# Mutating an antibody Fv against a Bacillota aldehyde-activating protein

The target was an aldehyde-activating protein from Bacillota, possibly just one domain of it. Its site was mostly loops, with some strand residues, and mixed hydrophobic and charged side chains.

Target sequence: MEIYVNPNCKKIRGSHILEVSCAYCNCFIAKYQKVGESNFVKMYNDRIIEGSIDFSKYHGAIFCPNCSERIATRYITKMDKKEAYRFVPSAFHKKRIIY

Starting Fv: VH: EVQLVESGGGLVQPGGSLRLSCATSGYDFNKSSMHWMRQAPGKGLEWVAGIRVITGRTSYADSVKGRFTISVDKSKNTLYLQMNSLRAEDTAVYYCARKGFDDTSGYPKGLDVWGQGTLVTVSS VL: DIQMTQSPSSLSASVGDRVTITCRASQDVEHLLNWYQQKPGKAPKLLIYYADNLESGVPSRFSGSGSGTDYTLTISSLQPEDFATYYCQQEFSTVWTFGAGTKVEIK

A model of the two together, with the target as the first chain:
């Protein structure tokens, strides 16, 4: 499985790291900088560290590269025009990574 | 070159059965989602069923659920549609298509390769 | 199921005209909206995927736009080879649906 470092990623102080995987086949999707303890329902492109998907390239949605199941849909935030992905409920697993 | 070739269409009486095949070549069959569409004479496109090849997960249009079964044989790179309890309204050209991927990113995209179709006629 | 309403059902236009075809979904499809072209006797051809991505090999006169429930296919300067029926299709739901189609004819 090829891993793509995300050149759009901005380092966020005080974040914790989540590993996101496909709920259907457990394929790794992304390593993400999560800020705060709120519900994890979306991720911003510029907070994705790396993934099995090249997040530097524009997509309409995130599909699992192994089983093709839809993981998230893409949208642009209104205020600051940031690229974000809203998760399909129950399509993913998350795991907090402890260094 | 990616190729999809449908076969198995024909004339069948209402209540009968047919099995359609879609032979694939020129790409990694396991890295795809495969779909059947149909088009009744003079009408628009209708999605019928889909399957995620790796996991075997399926989905069906309400109009065919319980009567049609989509399946794959990974060893033969072949997609199937088993059609049972056929009705006159199932008369259509049936297309197989793959949900392709962007060559630059590797992400799935829309239905980028289609077969030429096979005609199913259900007539009493 | 998500219903897809295409407008118009048919249109006549001259070569060089700007053509706009709309597709409205019965609920937000979050950009998971594709456009296909079909010529008589031929299989459909993918034009636009995920609202605004142009498929490889498709002329740049084709473009897609829209969000939420309302999507548009635009042909900036209609050419003789663009005579076809155009379909939108959503893949937001696990049950996919097509619009009824828009037939484009030369005047």
């Amino acid at each position: 499985m090829e891993i793509y470092v995300n050149p759009n990623c901005k380092k966020i102080r005080g974040s914790h790291i989540l590993e996101v995987s496909c709920a259907y086949c457990n394929c790794f999707i992304a390593k993400y900088q999560k800020v705060g303890e709120s519900n994890f329902v979306k991720m911003y492109n510029d907070r994705i560290i790396e993934g099995s998907i090249d997040f530097s390239k524009y997509h309409g949605a995130i599909f699992c590269p192994n089983c093709s199941e839809r993981i998230a849909t893409r949208y642009i935030t209104k205020m600051d025009k940031k690229e974000a992905y809203r998760f399909v409920p129950s399509a993913f697993h998350k795991k907090r990574i402890i260094y | 070159e990616v190729q999809l070739v449908e076969s198995g269409g024909g004339l069948v009486q209402p209540g009968g059965s047919l099995r359609l095949s879609c032979a694939t070549s020129g790409y990694d069959f396991n890295k795809s989602s495969m779909h059947w569409m149909r088009q009744a004479p003079g009408k628009g496109l209708e999605w019928v069923a889909g399957i995620r090849v790796i996991t075997g997960r399926t989905s069906y249009a309400d109009s065919v659920k319980g009567r049609f079964t989509i399946s794959v044989d990974k060893s033969k790179n072949t997609l199937y549609l088993q059609m049972n309890s056929l009705r006159a309204e199932d008369t259509a050209v049936y297309y197989c298509a793959r949900k392709g991927f962007d060559d630059t990113s590797g992400y799935p995209k829309g239905l980028d390769v289609w077969g030429q179709g096979t005609l199913v006629t259900v007539s009493s | 199921d998500i219903q897809m309403t295409q407008s118009p059902s048919s249109l006549s236009a001259s070569v060089g005209d700007r053509v706009t075809i709309t597709c409205r979904a019965s609920q937000d499809v979050e950009h998971l909206l594709n456009w296909y072209q079909q010529k008589p006797g031929k299989a459909p051809k993918l034009l636009i995927y995920y609202a605004d991505n142009l498929e490889s090999g498709v002329p740049s006169r084709f473009s897609g736009s829209g969000s939420g429930t309302d999507y548009t296919l635009t042909i900036s300067s209609l050419q003789p080879e663009d005579f076809a029926t155009y379909y939108c299709q959503q893949e937001f739901s696990t049950v996919w649906t097509f619009g009824a189609g828009t037939k484009v004819e030369i005047k």

Numbering runs sequentially along each chain, without an antibody scheme. All structures and binding effects here were computed, not measured. Each mutant was built on and compared with the template, meaning the best design so far.

## Light-chain L32Q

This mutant ranked worse and was dropped. Light-chain Leu32, in CDR-L1, had packed against target Ala61, Phe63 and Arg70, whereas the glutamine version could not be placed reliably. A polar amide probably suited that largely hydrophobic pocket poorly.

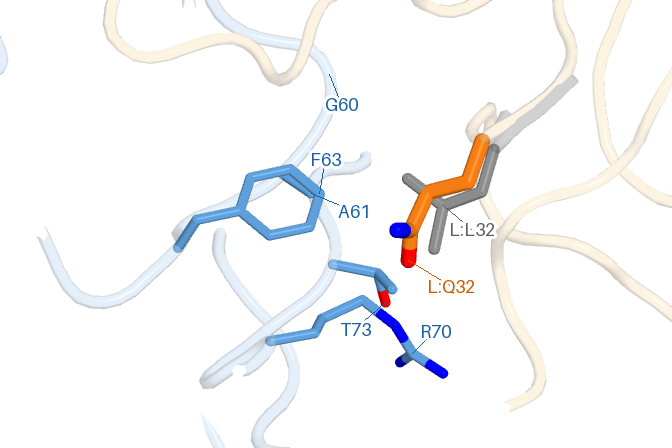
Light-chain L32Q overlaid on the earlier pose near target Ala61, Phe63 and Arg70, with the old side chain gray, the new one orange and the target blue. The close-ups each come from a single predicted structure, whose polar contacts are dashed; a bond that most other predictions lack is treated as absent in the text.

## Heavy-chain S33A + Y107F

Predicted binding was reduced. Heavy-chain Ser33 had only grazed target Ser68, and heavy-chain Tyr107 had brushed target Ile53, Ala61 and Phe63. Each mutation removed a hydroxyl, but those faint contacts did not explain why the pose became uncertain.

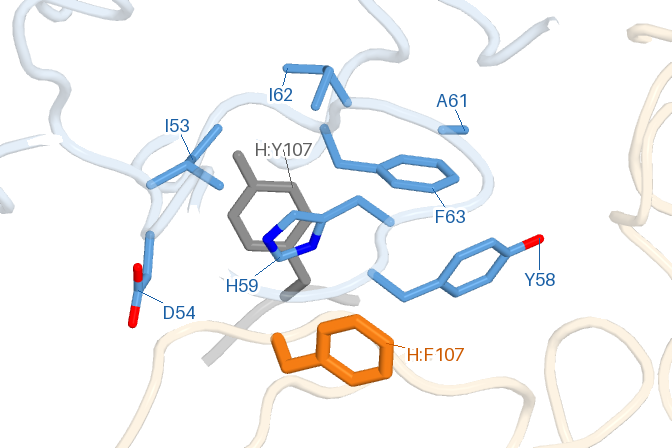
Heavy-chain Y107F among target Ile53, Tyr58, Ala61 and Phe63.

## Heavy-chain I54L + light-chain H31F

The pair ranked about level with the template and was not kept. In CDR-H2, Leu54 packed against target Asn66 and Cys67, which isoleucine had hardly reached. Light-chain Phe31 only skimmed target Arg74 and Tyr75. Heavy-chain Ser105 also gained a backbone hydrogen bond with target Asp54, to no net benefit.

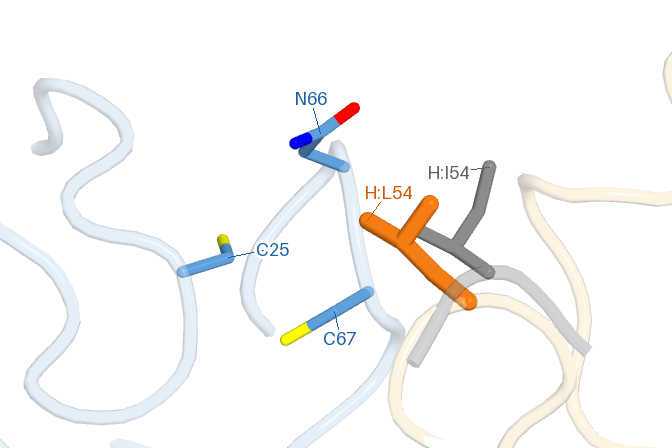
Heavy-chain I54L beside target Cys25, Asn66 and Cys67.

## Heavy-chain I54V + light-chain F92N

Predicted binding was essentially unchanged. Heavy-chain Val54 rested on target Cys67. Light-chain Asn92 kept phenylalanine's backbone hydrogen bond to target Arg70 and added another, suggesting that the aromatic ring was dispensable. The template stayed.

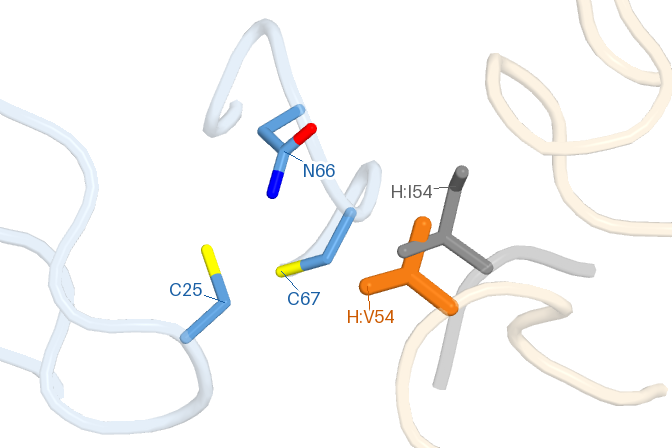
Heavy-chain I54V beside target Cys25, Asn66 and Cys67.

## Heavy-chain I54F + light-chain F92P

This combination ranked worse, with no trustworthy pose. Phenylalanine may have been too bulky beside target Asn66 and Cys67, or proline may have distorted the CDR-L3 backbone that bonded to target Arg70. Neither was tested alone.

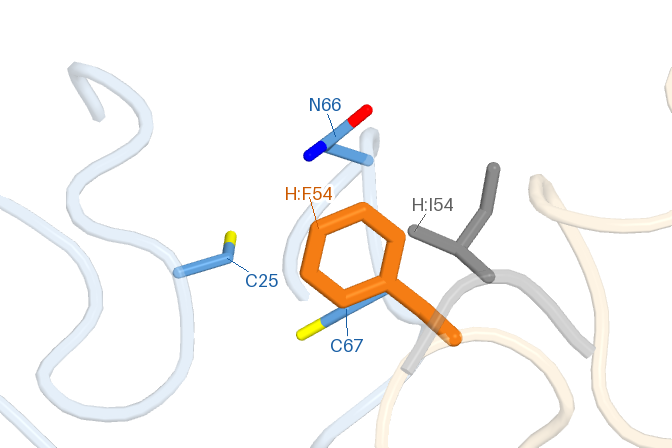
Heavy-chain I54F beside target Cys25, Asn66 and Cys67.

## Light-chain N53L

Predicted binding fell sharply. Light-chain Asn53, in CDR-L2, had made no consistent target contact, yet with leucine the binding mode became uncertain. The contacts offered no explanation, though the polar side chain may have supported the loop.

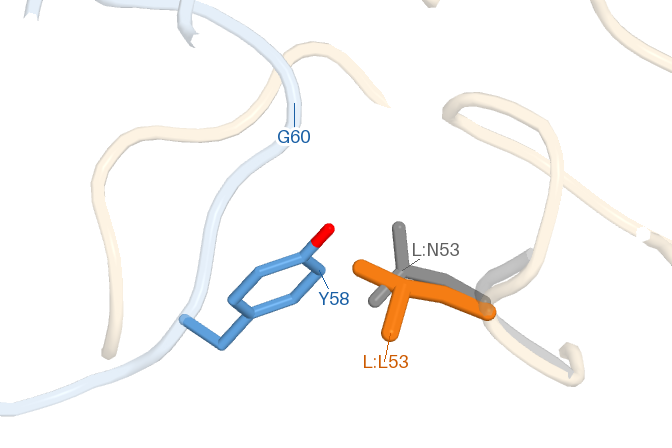
Light-chain N53L overlaid on the earlier pose near target Tyr58 and Gly60.

## Heavy-chain I54L + G106K

This mutant ranked better and became the template. Heavy-chain Leu54 again packed against target Asn66 and Cys67. In CDR-H3, Lys106 lightly touched target Tyr4, where glycine had made no steady contact. Replacing glycine may also have stiffened the loop, but this comparison could not divide the credit.

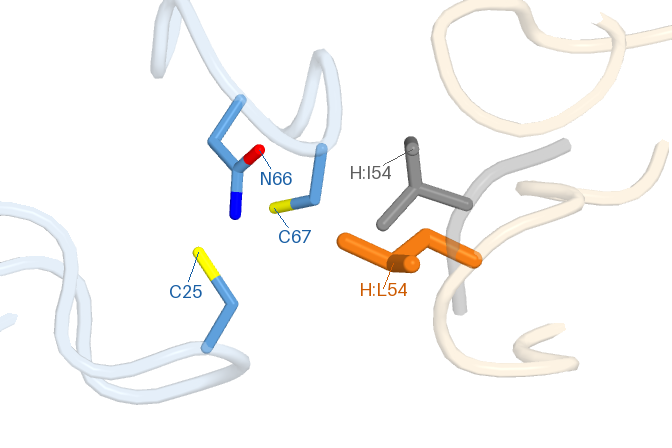
Heavy-chain I54L beside target Cys25, Asn66 and Cys67.

## Heavy-chain R57Y

The mutant ranked far worse. Heavy-chain Arg57 had packed against target Tyr24 and Glu69 and formed a salt bridge with the latter. Tyrosine gave no dependable pose, plausibly because a neutral ring could not replace that charge pair.

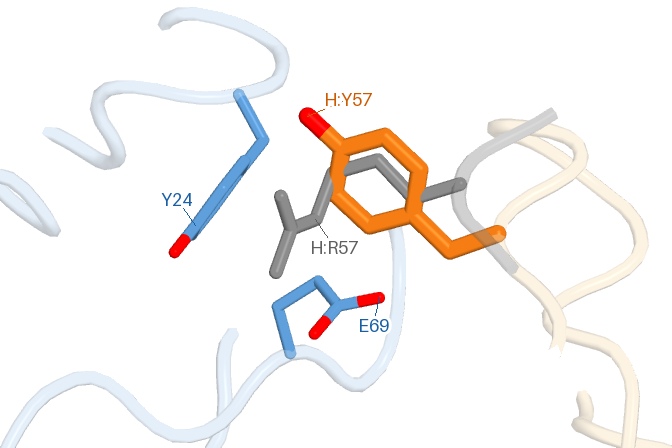
Heavy-chain R57Y near target Tyr24 and Glu69.

## Light-chain H31F

Predicted binding improved greatly, making this the new template. Light-chain His31 had lacked a stable contact, while phenylalanine packed against target Arg74 and Ile76, a natural setting for a hydrophobic ring. The heavy chain also gained contacts: Thr55 hydrogen-bonded to target Glu69, Phe101 packed against target Cys64, and Thr104 made a backbone hydrogen bond to target Tyr4.

This design differed from the earlier, neutral I54L + H31F mutant only by heavy-chain G106K, so the ring's benefit apparently depended on that CDR-H3 change.

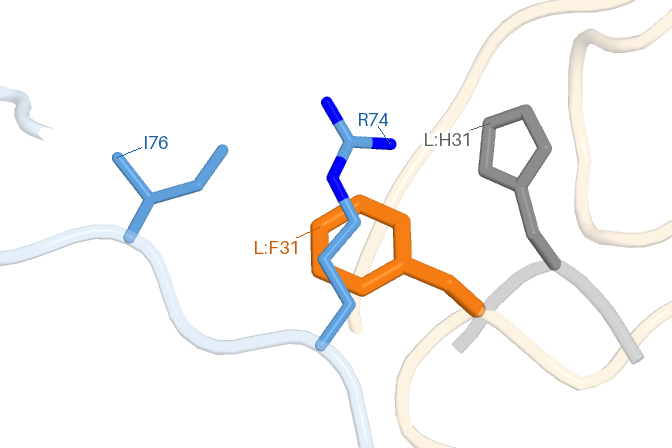
Light-chain H31F beside target Arg74 and Ile76.

## Heavy-chain S32Q + S105A

These mutations ranked much worse. Heavy-chain Gln32, like serine, only grazed target Ser68. Heavy-chain Ala105 lost serine's backbone-to-backbone hydrogen bond with target Asp54. Heavy-chain Lys31 also came off target Asn66, and Phe101 off target Phe63 and Cys64. Both loops seemed to have shifted, and either mutation could have been responsible.

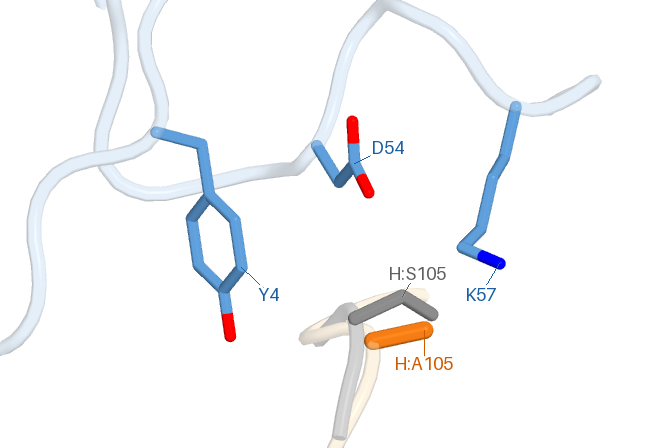
Heavy-chain S105A near target Tyr4, Asp54 and Lys57.

## Heavy-chain S105T + P108A

Predicted binding improved, and both mutations were carried forward. Heavy-chain Thr105 kept the backbone bond to target Asp54 and added packing against Asp54 and Lys57, perhaps through its extra methyl group. Heavy-chain Ala108 retained proline's contact with target Phe63 but gave up target Tyr58. Their separate contributions remained unknown.

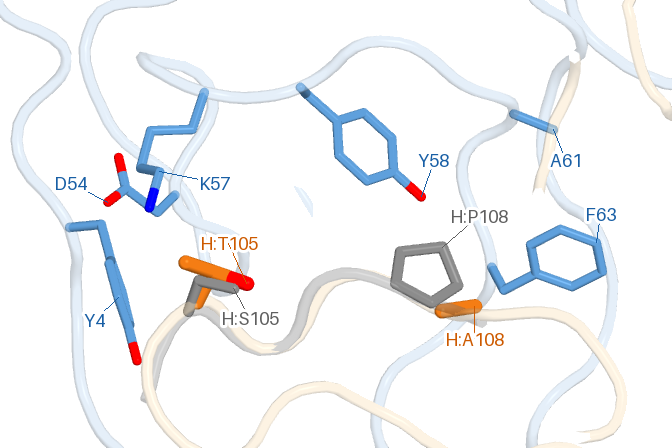
Heavy-chain S105T + P108A near target Asp54, Lys57, Tyr58 and Phe63.

## Heavy-chain F101M + Y107F

The ranking hardly moved, so the template stood. Heavy-chain Phe101 had covered target Phe63, Cys64, Pro65 and Ser68, but methionine kept only Pro65. Heavy-chain Phe107 held target Ile53 and traded Lys57 for Asp54, Phe55 and Tyr58. Light-chain Asn53 gained a hydrogen bond to the target His59 backbone, while heavy-chain Arg52 left target Ser68. Gains and losses may have cancelled.

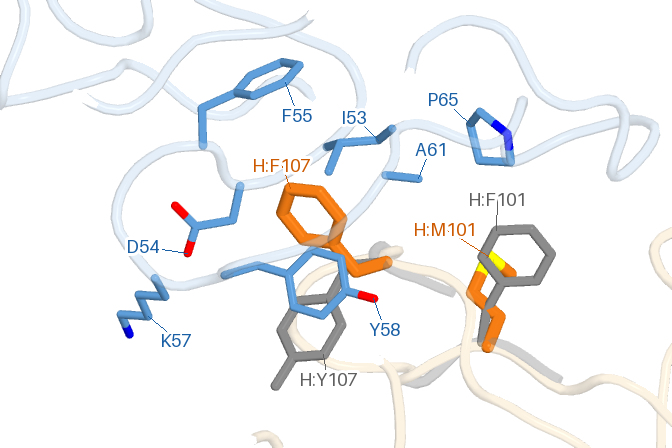
Heavy-chain F101M + Y107F near target Ile53, Phe55, Tyr58 and Pro65.

## Heavy-chain D103E + Y107F

Predicted binding stayed about the same, and neither mutation was adopted. Either acid at heavy-chain position 103 only brushed target Tyr4. Heavy-chain Phe107 exchanged target Ile53 and Lys57 for Tyr58. The bond from light-chain Asn53 to target His59 reappeared, but heavy-chain Phe101 lost target Phe63 and Cys64, which looked like another even trade.

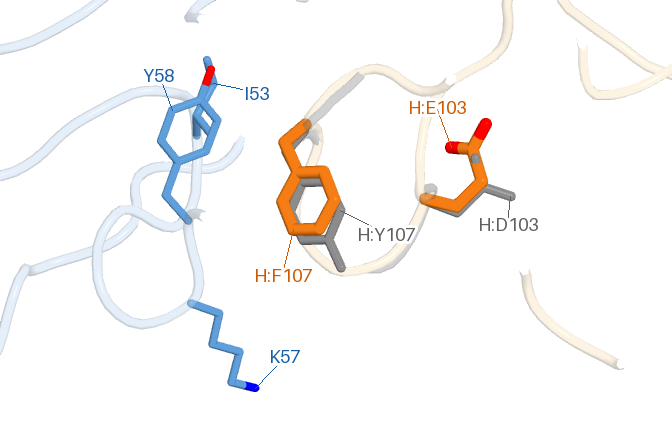
Heavy-chain Y107F + D103E, with target Ile53, Lys57 and Tyr58.

## Heavy-chain S33A

This mutant ranked alongside the template and was not retained. Alanine, like serine, made only glancing contact with target Ser68. Both halves of the earlier S33A + Y107F pair had now been tolerated, so that loss may have reflected their combination or the older template.

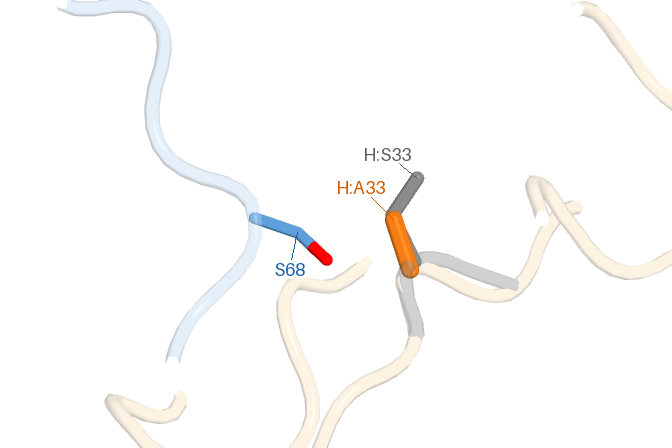
Heavy-chain S33A near target Ser68.

## Heavy-chain T104P + light-chain F31I

Predicted binding was greatly reduced. Heavy-chain Pro104 lost threonine's backbone hydrogen bond to target Tyr4, and its neighbor Thr105 lost both its bond and its packing with target Asp54. Heavy-chain Phe101 also left target Ser68. Light-chain Ile31 contacted target Gly60 instead of Arg74. Proline, which lacks a backbone NH, may have disrupted CDR-H3, but losing the light-chain ring could also have mattered.

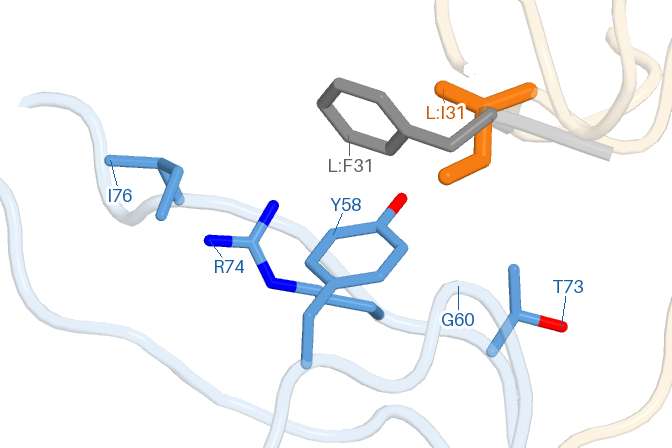
Light-chain F31I near target Gly60, Arg74 and Ile76.

## The resulting design

The best design carried heavy-chain I54L + S105T + G106K + P108A and light-chain H31F. It ranked far better than the start, with a confidently predicted interface.

Final Fv: VH: EVQLVESGGGLVQPGGSLRLSCATSGYDFNKSSMHWMRQAPGKGLEWVAGIRVLTGRTSYADSVKGRFTISVDKSKNTLYLQMNSLRAEDTAVYYCARKGFDDTTKYAKGLDVWGQGTLVTVSS VL: DIQMTQSPSSLSASVGDRVTITCRASQDVEFLLNWYQQKPGKAPKLLIYYADNLESGVPSRFSGSGSGTDYTLTISSLQPEDFATYYCQQEFSTVWTFGAGTKVEIK

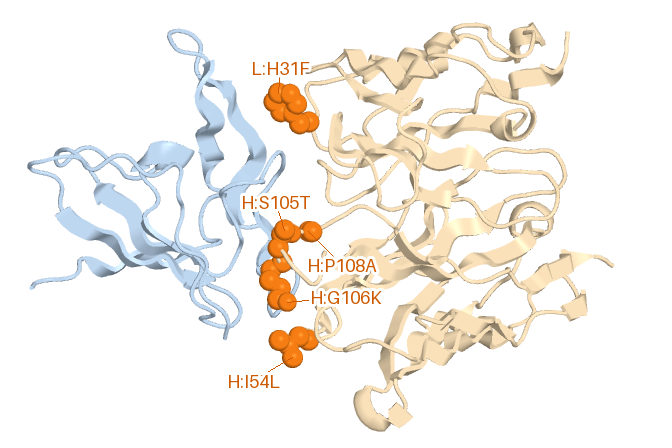
The whole final complex, with the target pale blue, the binder pale orange and the side chains that differ from the start as orange spheres.

## What this target wants from a binder

The predictions favored nonpolar packing around target Phe63, supplied by light-chain Leu32 and Tyr50 and heavy-chain Phe101 and Ala108. Complementary charges surrounded it: heavy-chain Arg52 and Arg57 paired with target Glu69, while light-chain Glu30 and Asp52 paired with target Arg86 and Arg74, respectively. Of these charges, only Arg57 was tested.

They also favored phenylalanine at light-chain 31 against target Arg74, together with heavy-chain Lys106, which ended up packed against target Tyr4 and Ile53. A medium aliphatic side chain suited heavy-chain 54, beside target Cys67. Backbone hydrogen bonds linked heavy-chain Thr104 and Thr105 to target Tyr4 and Asp54, and light-chain Glu91 and Phe92 to target Arg70.

The predictions argued against glutamine at light-chain 32, leucine at light-chain 53 and tyrosine at heavy-chain 57. With less certainty, since they came in pairs, they also discouraged proline at heavy-chain 104 or light-chain 92, alanine at heavy-chain 105, isoleucine at light-chain 31, and extra bulk at heavy-chain 32 or 54.